The target was a MerR family transcriptional regulator from Bifidobacterium: MESDKETYTIREVAARFHMQPSTLRYYEDQGLLTNVGRTMSGQRVYEDCHINRLRAICCFKNAGMTIDDLKKFFTYEQDEPAHIDEIMELLESRRETLDEQRRALNEAAMHVQRKLHYYGGIKQALDAGEPLPDWNDFKTRVYSIDC

The starting design was a 76-residue minibinder: GSGDEEEESAEIAAAIVAYFATGSPRGQQLFHRALAIANSDGDNEEADRMARVLVQAENLMPPPLKERFREALASL

Backbone model:
Amino acid sequence: MESDKETYTIREVAARFHMQPSTLRYYEDQGLLTNVGRTMSGQRVYEDCHINRLRAICCFKNAGMTIDDLKKFFTYEQDEPAHIDEIMELLESRRETLDEQRRALNEAAMHVQRKLHYYGGIKQALDAGEPLPDWNDFKTRVYSIDC
Amino acid sequence: GSGDEEEESAEIAAAIVAYFATGSPRGQQLFHRALAIANSDGDNEEADRMARVLVQAENLMPPPLKERFREALASL
Repeated sequence: MESDKETYTIREVAARFHMQPSTLRYYEDQGLLTNVGRTMSGQRVYEDCHINRLRAICCFKNAGMTIDDLKKFFTYEQDEPAHIDEIMELLESRRETLDEQRRALNEAAMHVQRKLHYYGGIKQALDAGEPLPDWNDFKTRVYSIDC
Repeated sequence: GSGDEEEESAEIAAAIVAYFATGSPRGQQLFHRALAIANSDGDNEEADRMARVLVQAENLMPPPLKERFREALASL
């Protein structure tokens, strides 16, 4: 019976998400994690729906949402037709921030690629006894960015 | 009683706020003890109460302190 519906202890969930038990209690007290069951002895019983909620929390947190943003989003989610404009605004704002961060990361990655090609050229020239390359020939190059 | 625990929780929460606002040594001790208790692996009433105390403290903080507090809670 229990094998068809997985349940987890607070220790197991904390380990799975690389969180502290205090974090799980905090999410529950903040209303981000709701309807957590209890055994007869009072131990928390987490189910797959709580695992799914924690995944969403982690994803949104990694996208830069604050605790207050998460509270708003999950409140809106309870009646999406009534709050669709607020949901769209919140998500669009995060998308814009993520786009800015991605652009900045790509620029940093490009700089590293330019340096790798420059110093790689220096190493090759030293090995071959040839003239050293000039950084001015590399500083504006555009490379494909490997992920 | 329950009322006595709420008064103690409010006093601990206020002391934690004082730690983040002014560096109060007493507040620092209470913060770390509350966090350690709230991090108990097993479910118990004291751990649940201390977790609520941490939320009470956060709710009393203005936004700049709130962000520092959240960072100190680690991984939140």

The site on the target centred on a helix bearing Ser22, Thr23, Arg25, Tyr26, Tyr27, Asp29 and Gln30. Around it lay Arg11, Gln20, the strand residues Arg38, Gln43 and Arg44, and a stretch including Lys61, Ile67 and Asp68. All structures and outcomes here were computed, and none was measured in an experiment.

Each step altered the parent, meaning the best design so far. Once the binder swaps asparagine 39 to methionine and alanine 47 to arginine were in the sequence, predicted affinity was lower. They sat in the second and third helices, but neither parent nor variant could be placed reliably on the target, so no contact explained the loss.

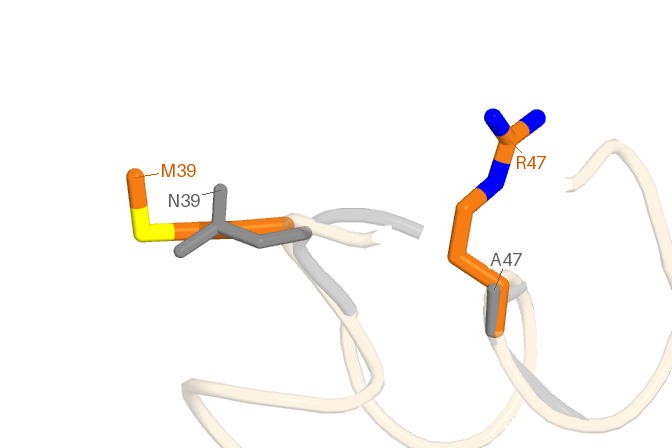
Asparagine 39 to methionine and alanine 47 to arginine, with the parent overlaid on the new pose, old side chains gray, new ones orange and no target residue (blue elsewhere) in range. Only one of the repeated predictions is pictured each time, with dashes for its possible hydrogen bonds; some don't hold up in repeat predictions, and the text doesn't count them.

Next came leucine 76 to phenylalanine, and predicted affinity was about maintained. This exchanged an aliphatic side chain for an aromatic one at the binder's tail, with the binding mode uncertain for both.

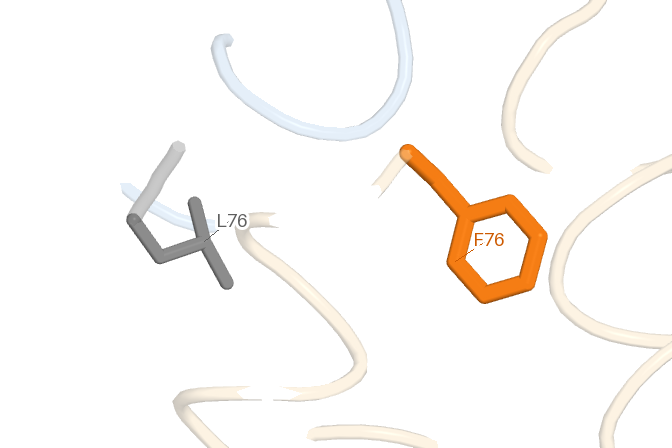
Leucine 76 to phenylalanine, with the parent overlaid on the new pose and no target residue nearby.

The modelled effect of leucine 76 to asparagine was that binding got neither stronger nor weaker. A small polar amide at the tail also left the binder without a dependable position.

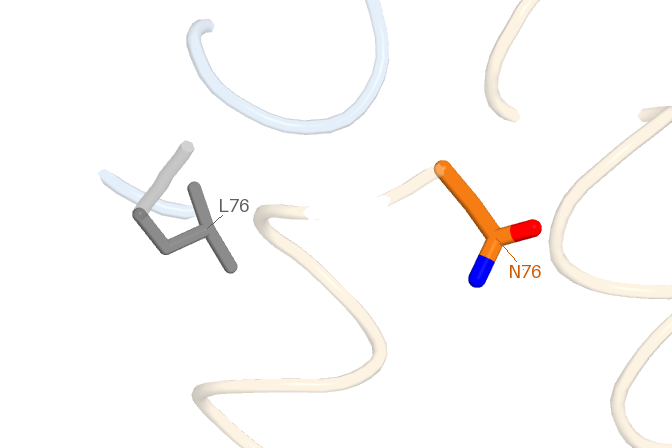
Leucine 76 to asparagine in an overlay, with no target residue in range.

With aspartate 48 to valine, arginine 52 to lysine and arginine 70 to leucine in place, computed affinity was lower. The swaps removed an acid from the third helix and a base from the fourth, but the complex was too uncertain to interpret.

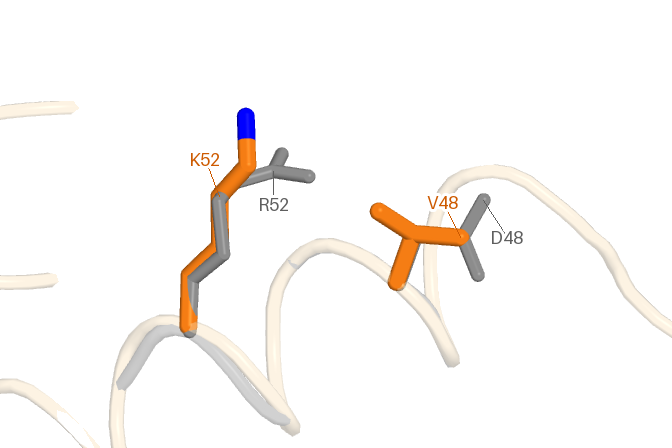
Aspartate 48 to valine and arginine 52 to lysine in an overlay, with no target residue nearby.

The next step paired glutamate 58 to leucine with serine 75 to threonine, and predicted affinity worsened. Both added nonpolar surface, to the third and fourth helices respectively, though no trustworthy contacts emerged to account for the result.

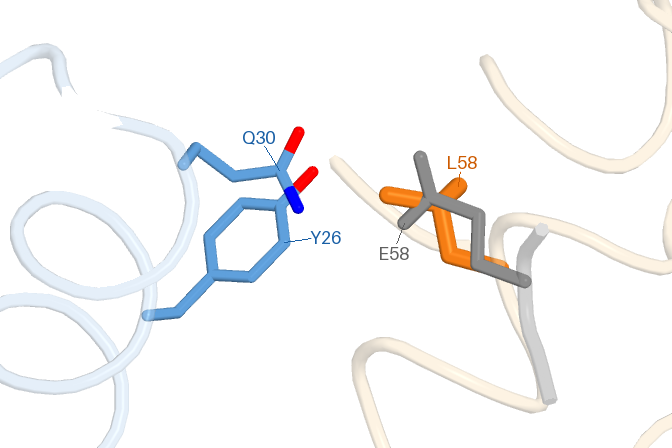
Glutamate 58 to leucine, with target Tyr26 and Gln30.

The effect of glutamate 58 to histidine was weaker predicted binding. An imidazole replaced an acid on the third helix, and the binding mode stayed unresolved. The starting design remained the parent.

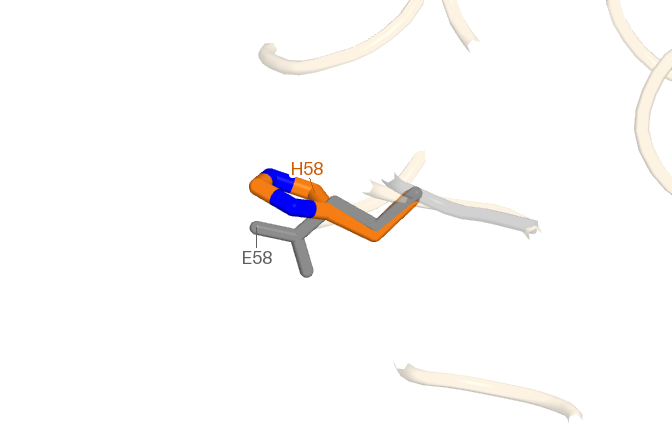
Glutamate 58 to histidine in an overlay, with no target residue close enough to draw.

Once arginine 70 to aspartate and alanine 74 to glutamate were in, predicted affinity was higher. The binder now took a defined position, with its fourth helix against the target. Binder Asp70 hydrogen-bonded to target Tyr26 and rested against Ile67. Binder Glu74 lay against target Tyr27, hydrogen-bonded to it and formed a salt bridge with Lys61. Carboxylates plausibly suited this patch of hydroxyl and ammonium donors better than a cation and a methyl group had, though neither swap could be credited alone. Both were carried forward.

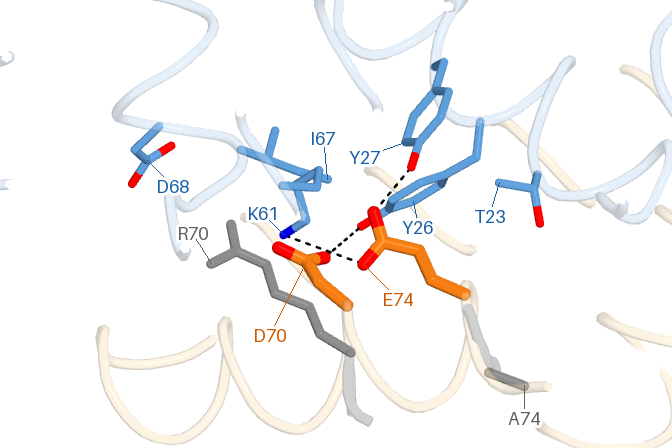
Arginine 70 to aspartate and alanine 74 to glutamate, with target Tyr26, Tyr27, Lys61 and Ile67.

Aspartate 43 to lysine, arginine 52 to histidine and aspartate 70 to isoleucine followed, and modelled affinity worsened sharply. In the parent, loop residue Asp43 had formed salt bridges with target Arg25 and Arg44, while binder Arg52 only grazed target Asp29. The variant had no reliable placement. A lysine facing arginines was probably repelled, and isoleucine could not keep the hydrogen bond to target Tyr26, but the individual costs were inseparable.

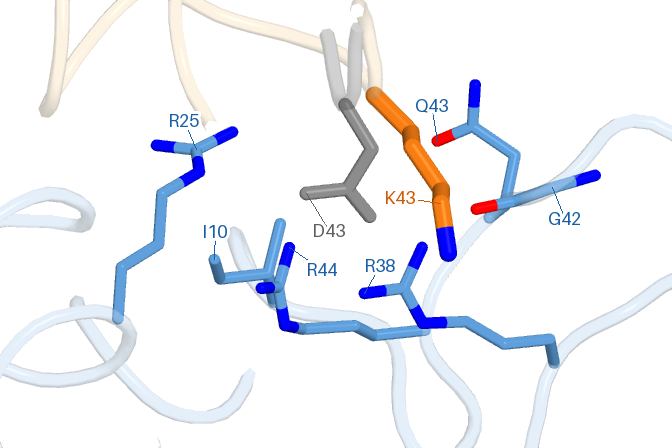
Aspartate 43 to lysine, laid onto the parent's pose, with target Arg25, Arg38, Gln43 and Arg44.

Alanine 47 to tyrosine was predicted to weaken binding greatly. The alanine, on the third helix, had nestled against target Arg25, and with tyrosine the complex became uncertain. There was probably no room for a ring so close to that arginine.

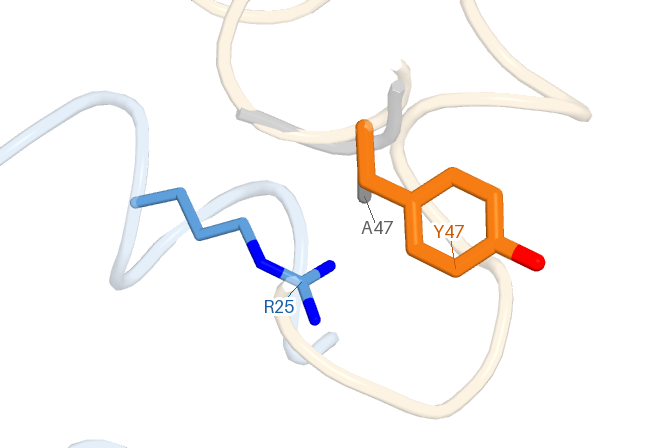
Alanine 47 to tyrosine, with target Arg25.

With glutamate 58 to histidine in the current parent, predicted affinity was higher. The glutamate had touched target Tyr26 and hydrogen-bonded to Gln30, but it also sat near the like charge of Asp68. Histidine hydrogen-bonded to target Tyr26 and Asp68, apparently turning repulsion into attraction, although the backbone of binder Leu73 lost its bond to target Thr23. The swap was kept. It had hurt the starting design, which suggested that its value depended on the acids at binder positions 70 and 74 holding the helices in place.

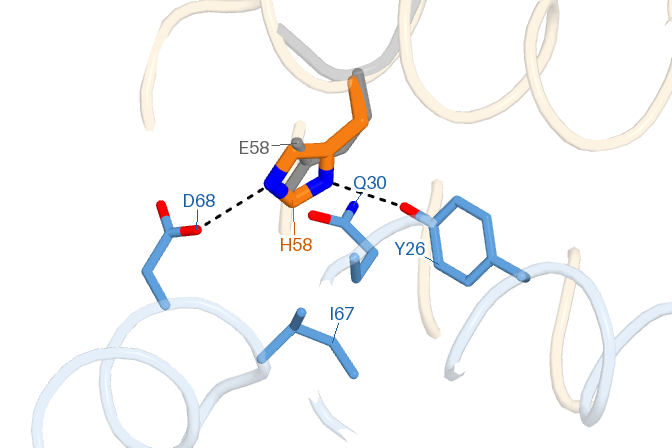
Glutamate 58 to histidine, with target Tyr26, Gln30, Ile67 and Asp68.

Then came leucine 76 to glutamine, and computed affinity improved. The terminal leucine had leaned on target His18, Met19 and Gln20, whereas glutamine hydrogen-bonded through its backbone to Gln20. A polar residue may have let the tail settle more comfortably, but a backbone bond did not explain the side-chain preference, and asparagine had made little difference in the starting design. This variant became the parent.

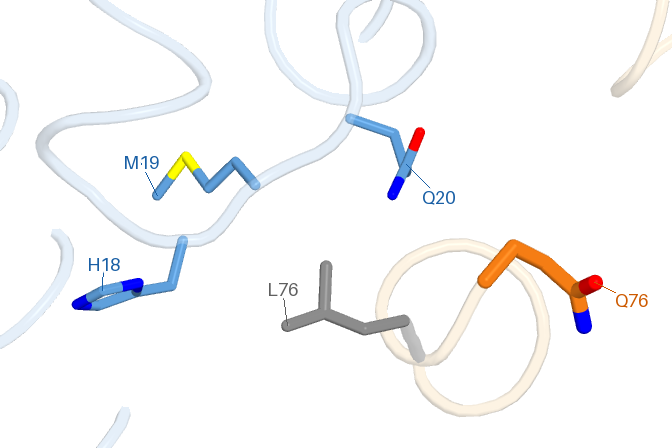
Leucine 76 to glutamine, with target His18, Met19 and Gln20.

The effect of serine 40 to aspartate with glutamate 74 to tyrosine was weaker modelled binding. Binder position 40 kept its backbone hydrogen bond to target Arg25. Binder Tyr74 merely rested on target Lys61, giving up the salt bridge and the contact with Tyr27. Elsewhere, binder His58 lost its bond to target Asp68, and the backbones of binder Ala38 and target Ser22 became hydrogen-bonded. The missing carboxylate was a likely cause, though this step did not isolate it.

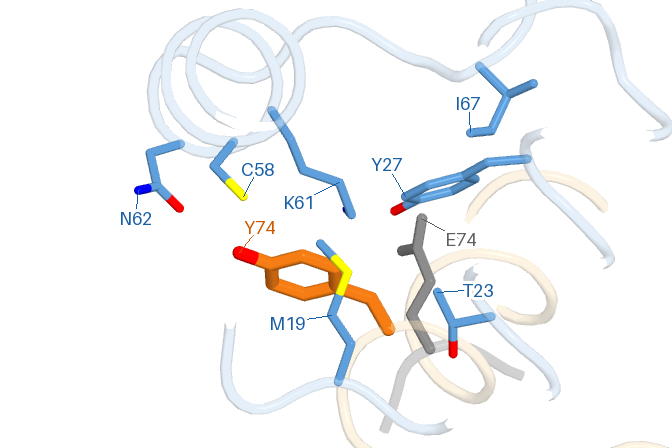
Glutamate 74 to tyrosine, with target Thr23, Tyr27, Lys61 and Ile67.

Once leucine 73 to histidine was in the sequence, predicted affinity was far lower. This fourth-helix leucine had fitted against target Thr23 and Tyr26, and the variant lacked a credible binding mode. A flat, polar ring was presumably a poor substitute for that aliphatic packing.

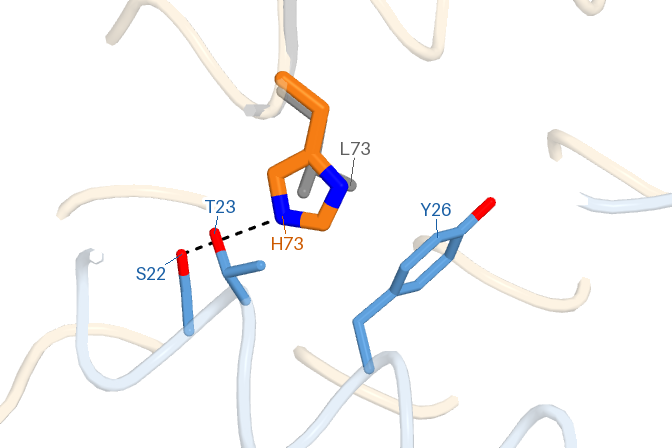
Leucine 73 to histidine, with target Ser22, Thr23 and Tyr26.

Serine 40 to tryptophan came next, and modelled affinity was roughly maintained. Either residue in this binder loop reached target Arg25 through its backbone, which probably explained why so much extra bulk mattered so little. The parent kept its serine.

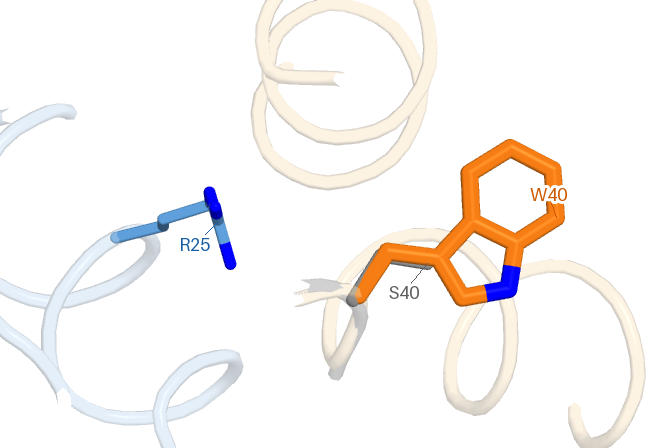
Serine 40 to tryptophan, with target Arg25.

Serine 2 to aspartate, made together with histidine 58 to phenylalanine, was predicted to weaken binding. Binder position 2, in the first helix, made no lasting target contact in either form. Binder Phe58 lay among target Tyr26, Gln30, Ile67 and Asp68 but could not reproduce histidine's hydrogen bonds to Tyr26 and Asp68. A salt bridge from binder Asp41 to target Arg11 also disappeared. Polar pairing seemed more useful here than broader packing, although a contribution from position 2 was not excluded.

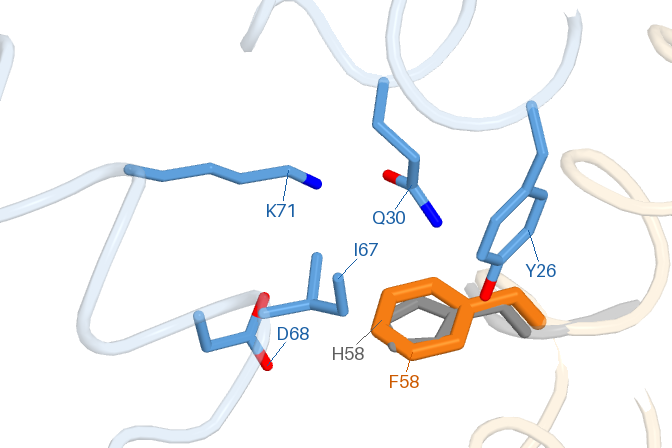
Histidine 58 to phenylalanine, with target Tyr26, Gln30, Ile67 and Asp68.

With leucine 30 to phenylalanine, glycine 42 to aspartate and lysine 66 to arginine in place, predicted affinity was higher. Binder Gly42, in a loop, had only brushed target Arg25 and Gln43. The aspartate made a backbone hydrogen bond to target Arg25 and a salt bridge with Arg11, which binder Asp41 gave up. Binder Arg66 preserved lysine's salt bridge with target Asp68, and binder position 30 had no consistent contact before or after. The contacts changed most at position 42, but the gain belonged to the set, and all three swaps were kept.

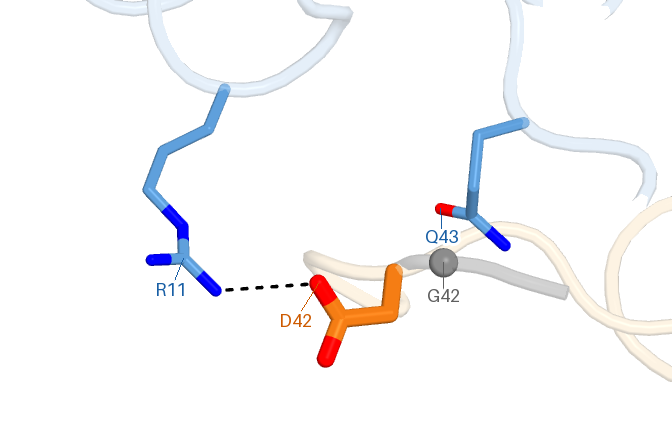
Glycine 42 to aspartate, with target Arg11 and Gln43.

The following swap was leucine 73 to tryptophan, and computed affinity worsened greatly. Leucine had contacted target Tyr26 in this parent, while tryptophan spread across Ser22, Thr23 and Tyr26. Binder Ala38 and Asn39 gained hydrogen bonds to target Ser22, but binder Glu74 no longer lay against target Tyr27. The contacts did not readily explain so large a loss. Together with the histidine result, it suggested that rigid rings fitted this spot poorly.

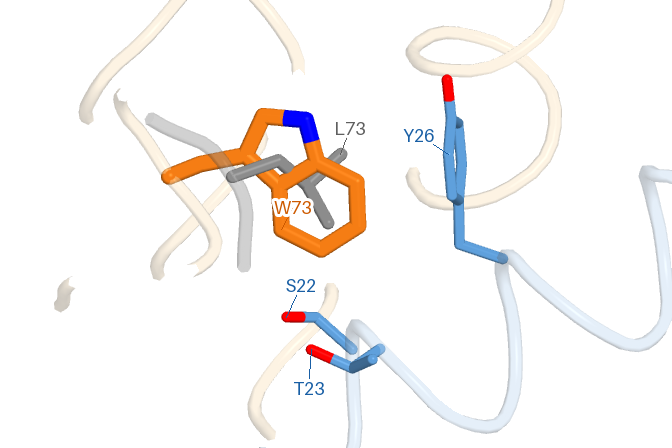
Leucine 73 to tryptophan, with target Ser22, Thr23 and Tyr26.

The effect of asparagine 39 to tyrosine, aspartate 48 to glutamate and glutamine 76 to tyrosine was that predicted binding got much weaker. Binder Asn39 had hydrogen-bonded to target Gln20 and the backbone of Ser22, whereas its replacement lay along Ser22, Arg25 and Tyr26 and bonded to Asp29. Binder Asp48 had formed salt bridges with target Arg25, Arg38 and Arg44, yet glutamate held no stable contact despite its identical charge. Binder Tyr76 lost the backbone bond to target Gln20. Binder Asp43 picked up target Arg38 as backbone bonds from its loop were lost, pointing to a rearranged interface that could not be assigned to any single swap.

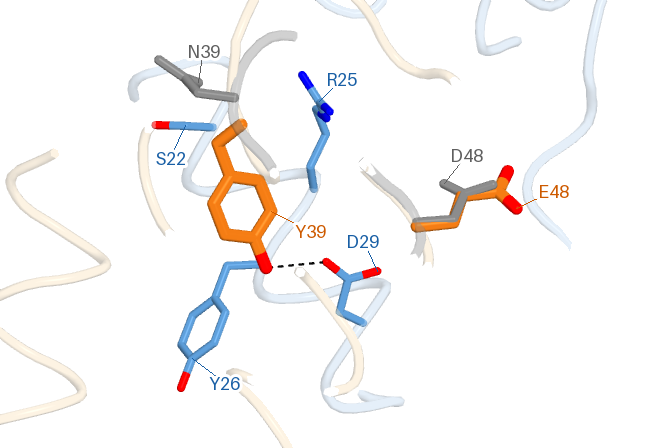
Asparagine 39 to tyrosine and aspartate 48 to glutamate, with the parent overlaid on the new pose beside target Ser22, Arg25, Tyr26 and Asp29.

Once glutamate 74 to phenylalanine was in, predicted affinity was lower. The ring touched target Thr23, Tyr26, Tyr27, Lys61 and Ile67, but forfeited the hydrogen bond to Tyr27 and the salt bridge with Lys61. Made alone, this swap supported the inference from the tyrosine variant that aromatic packing did not repay the loss of the carboxylate.

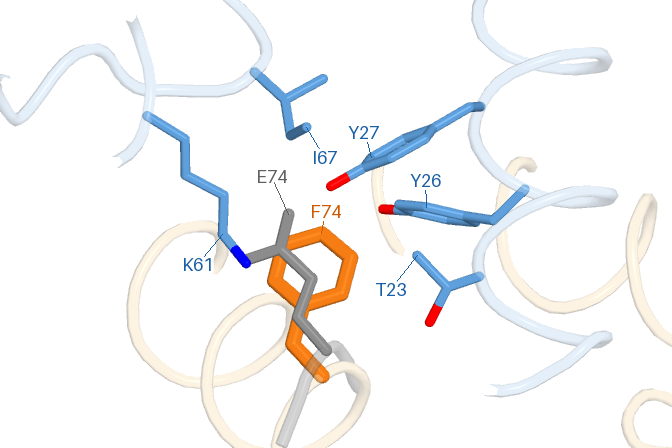
Glutamate 74 to phenylalanine, with target Thr23, Tyr26, Tyr27, Lys61 and Ile67.

The best design overall carried Phe30, Asp42, His58, Arg66, Asp70, Glu74 and Gln76, and was predicted to bind far better than the start: GSGDEEEESAEIAAAIVAYFATGSPRGQQFFHRALAIANSDDDNEEADRMARVLVQAHNLMPPPLRERFDEALESQ

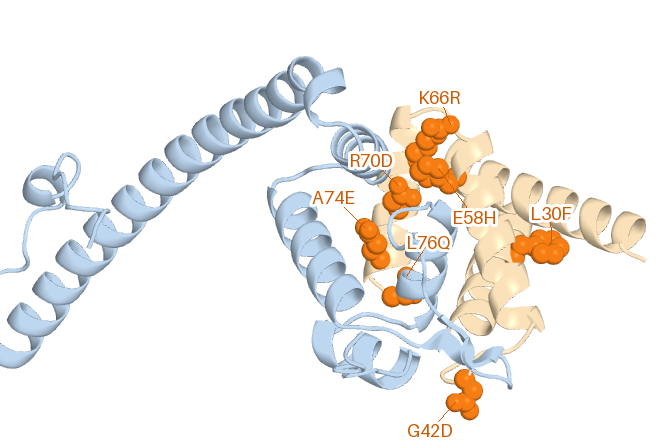
The whole final complex, with the target pale blue, the binder pale orange and side chains that differ from the start as orange spheres.

The predictions favored a binder that met this target's basic residues with well-placed acids. Binder Asp42, Asp43 and Asp48 served the target's Arg11, Arg25, Arg38 and Arg44, while binder Glu74 engaged target Lys61 and Tyr27. Around target Tyr26, the favored design combined hydrogen bonds from binder His58 and Asp70 with nonpolar packing from Leu54, Val55, Phe69 and Leu73. Target Asp68 was best met by a donor or a cation, as binder His58 and Arg66 provided. The preferred binder also kept a small residue at 47 and polar amides at 39 and 76, while position 40 tolerated bulk.

The predictions disfavored a large ring at binder position 47, rings in place of Leu73 or Glu74, and an acid at 58 facing target Asp68. With less certainty, because the swaps came in groups, they also argued against reversing the charge at binder position 43, lengthening the acid at 48, or putting nonpolar side chains at 58 and 70.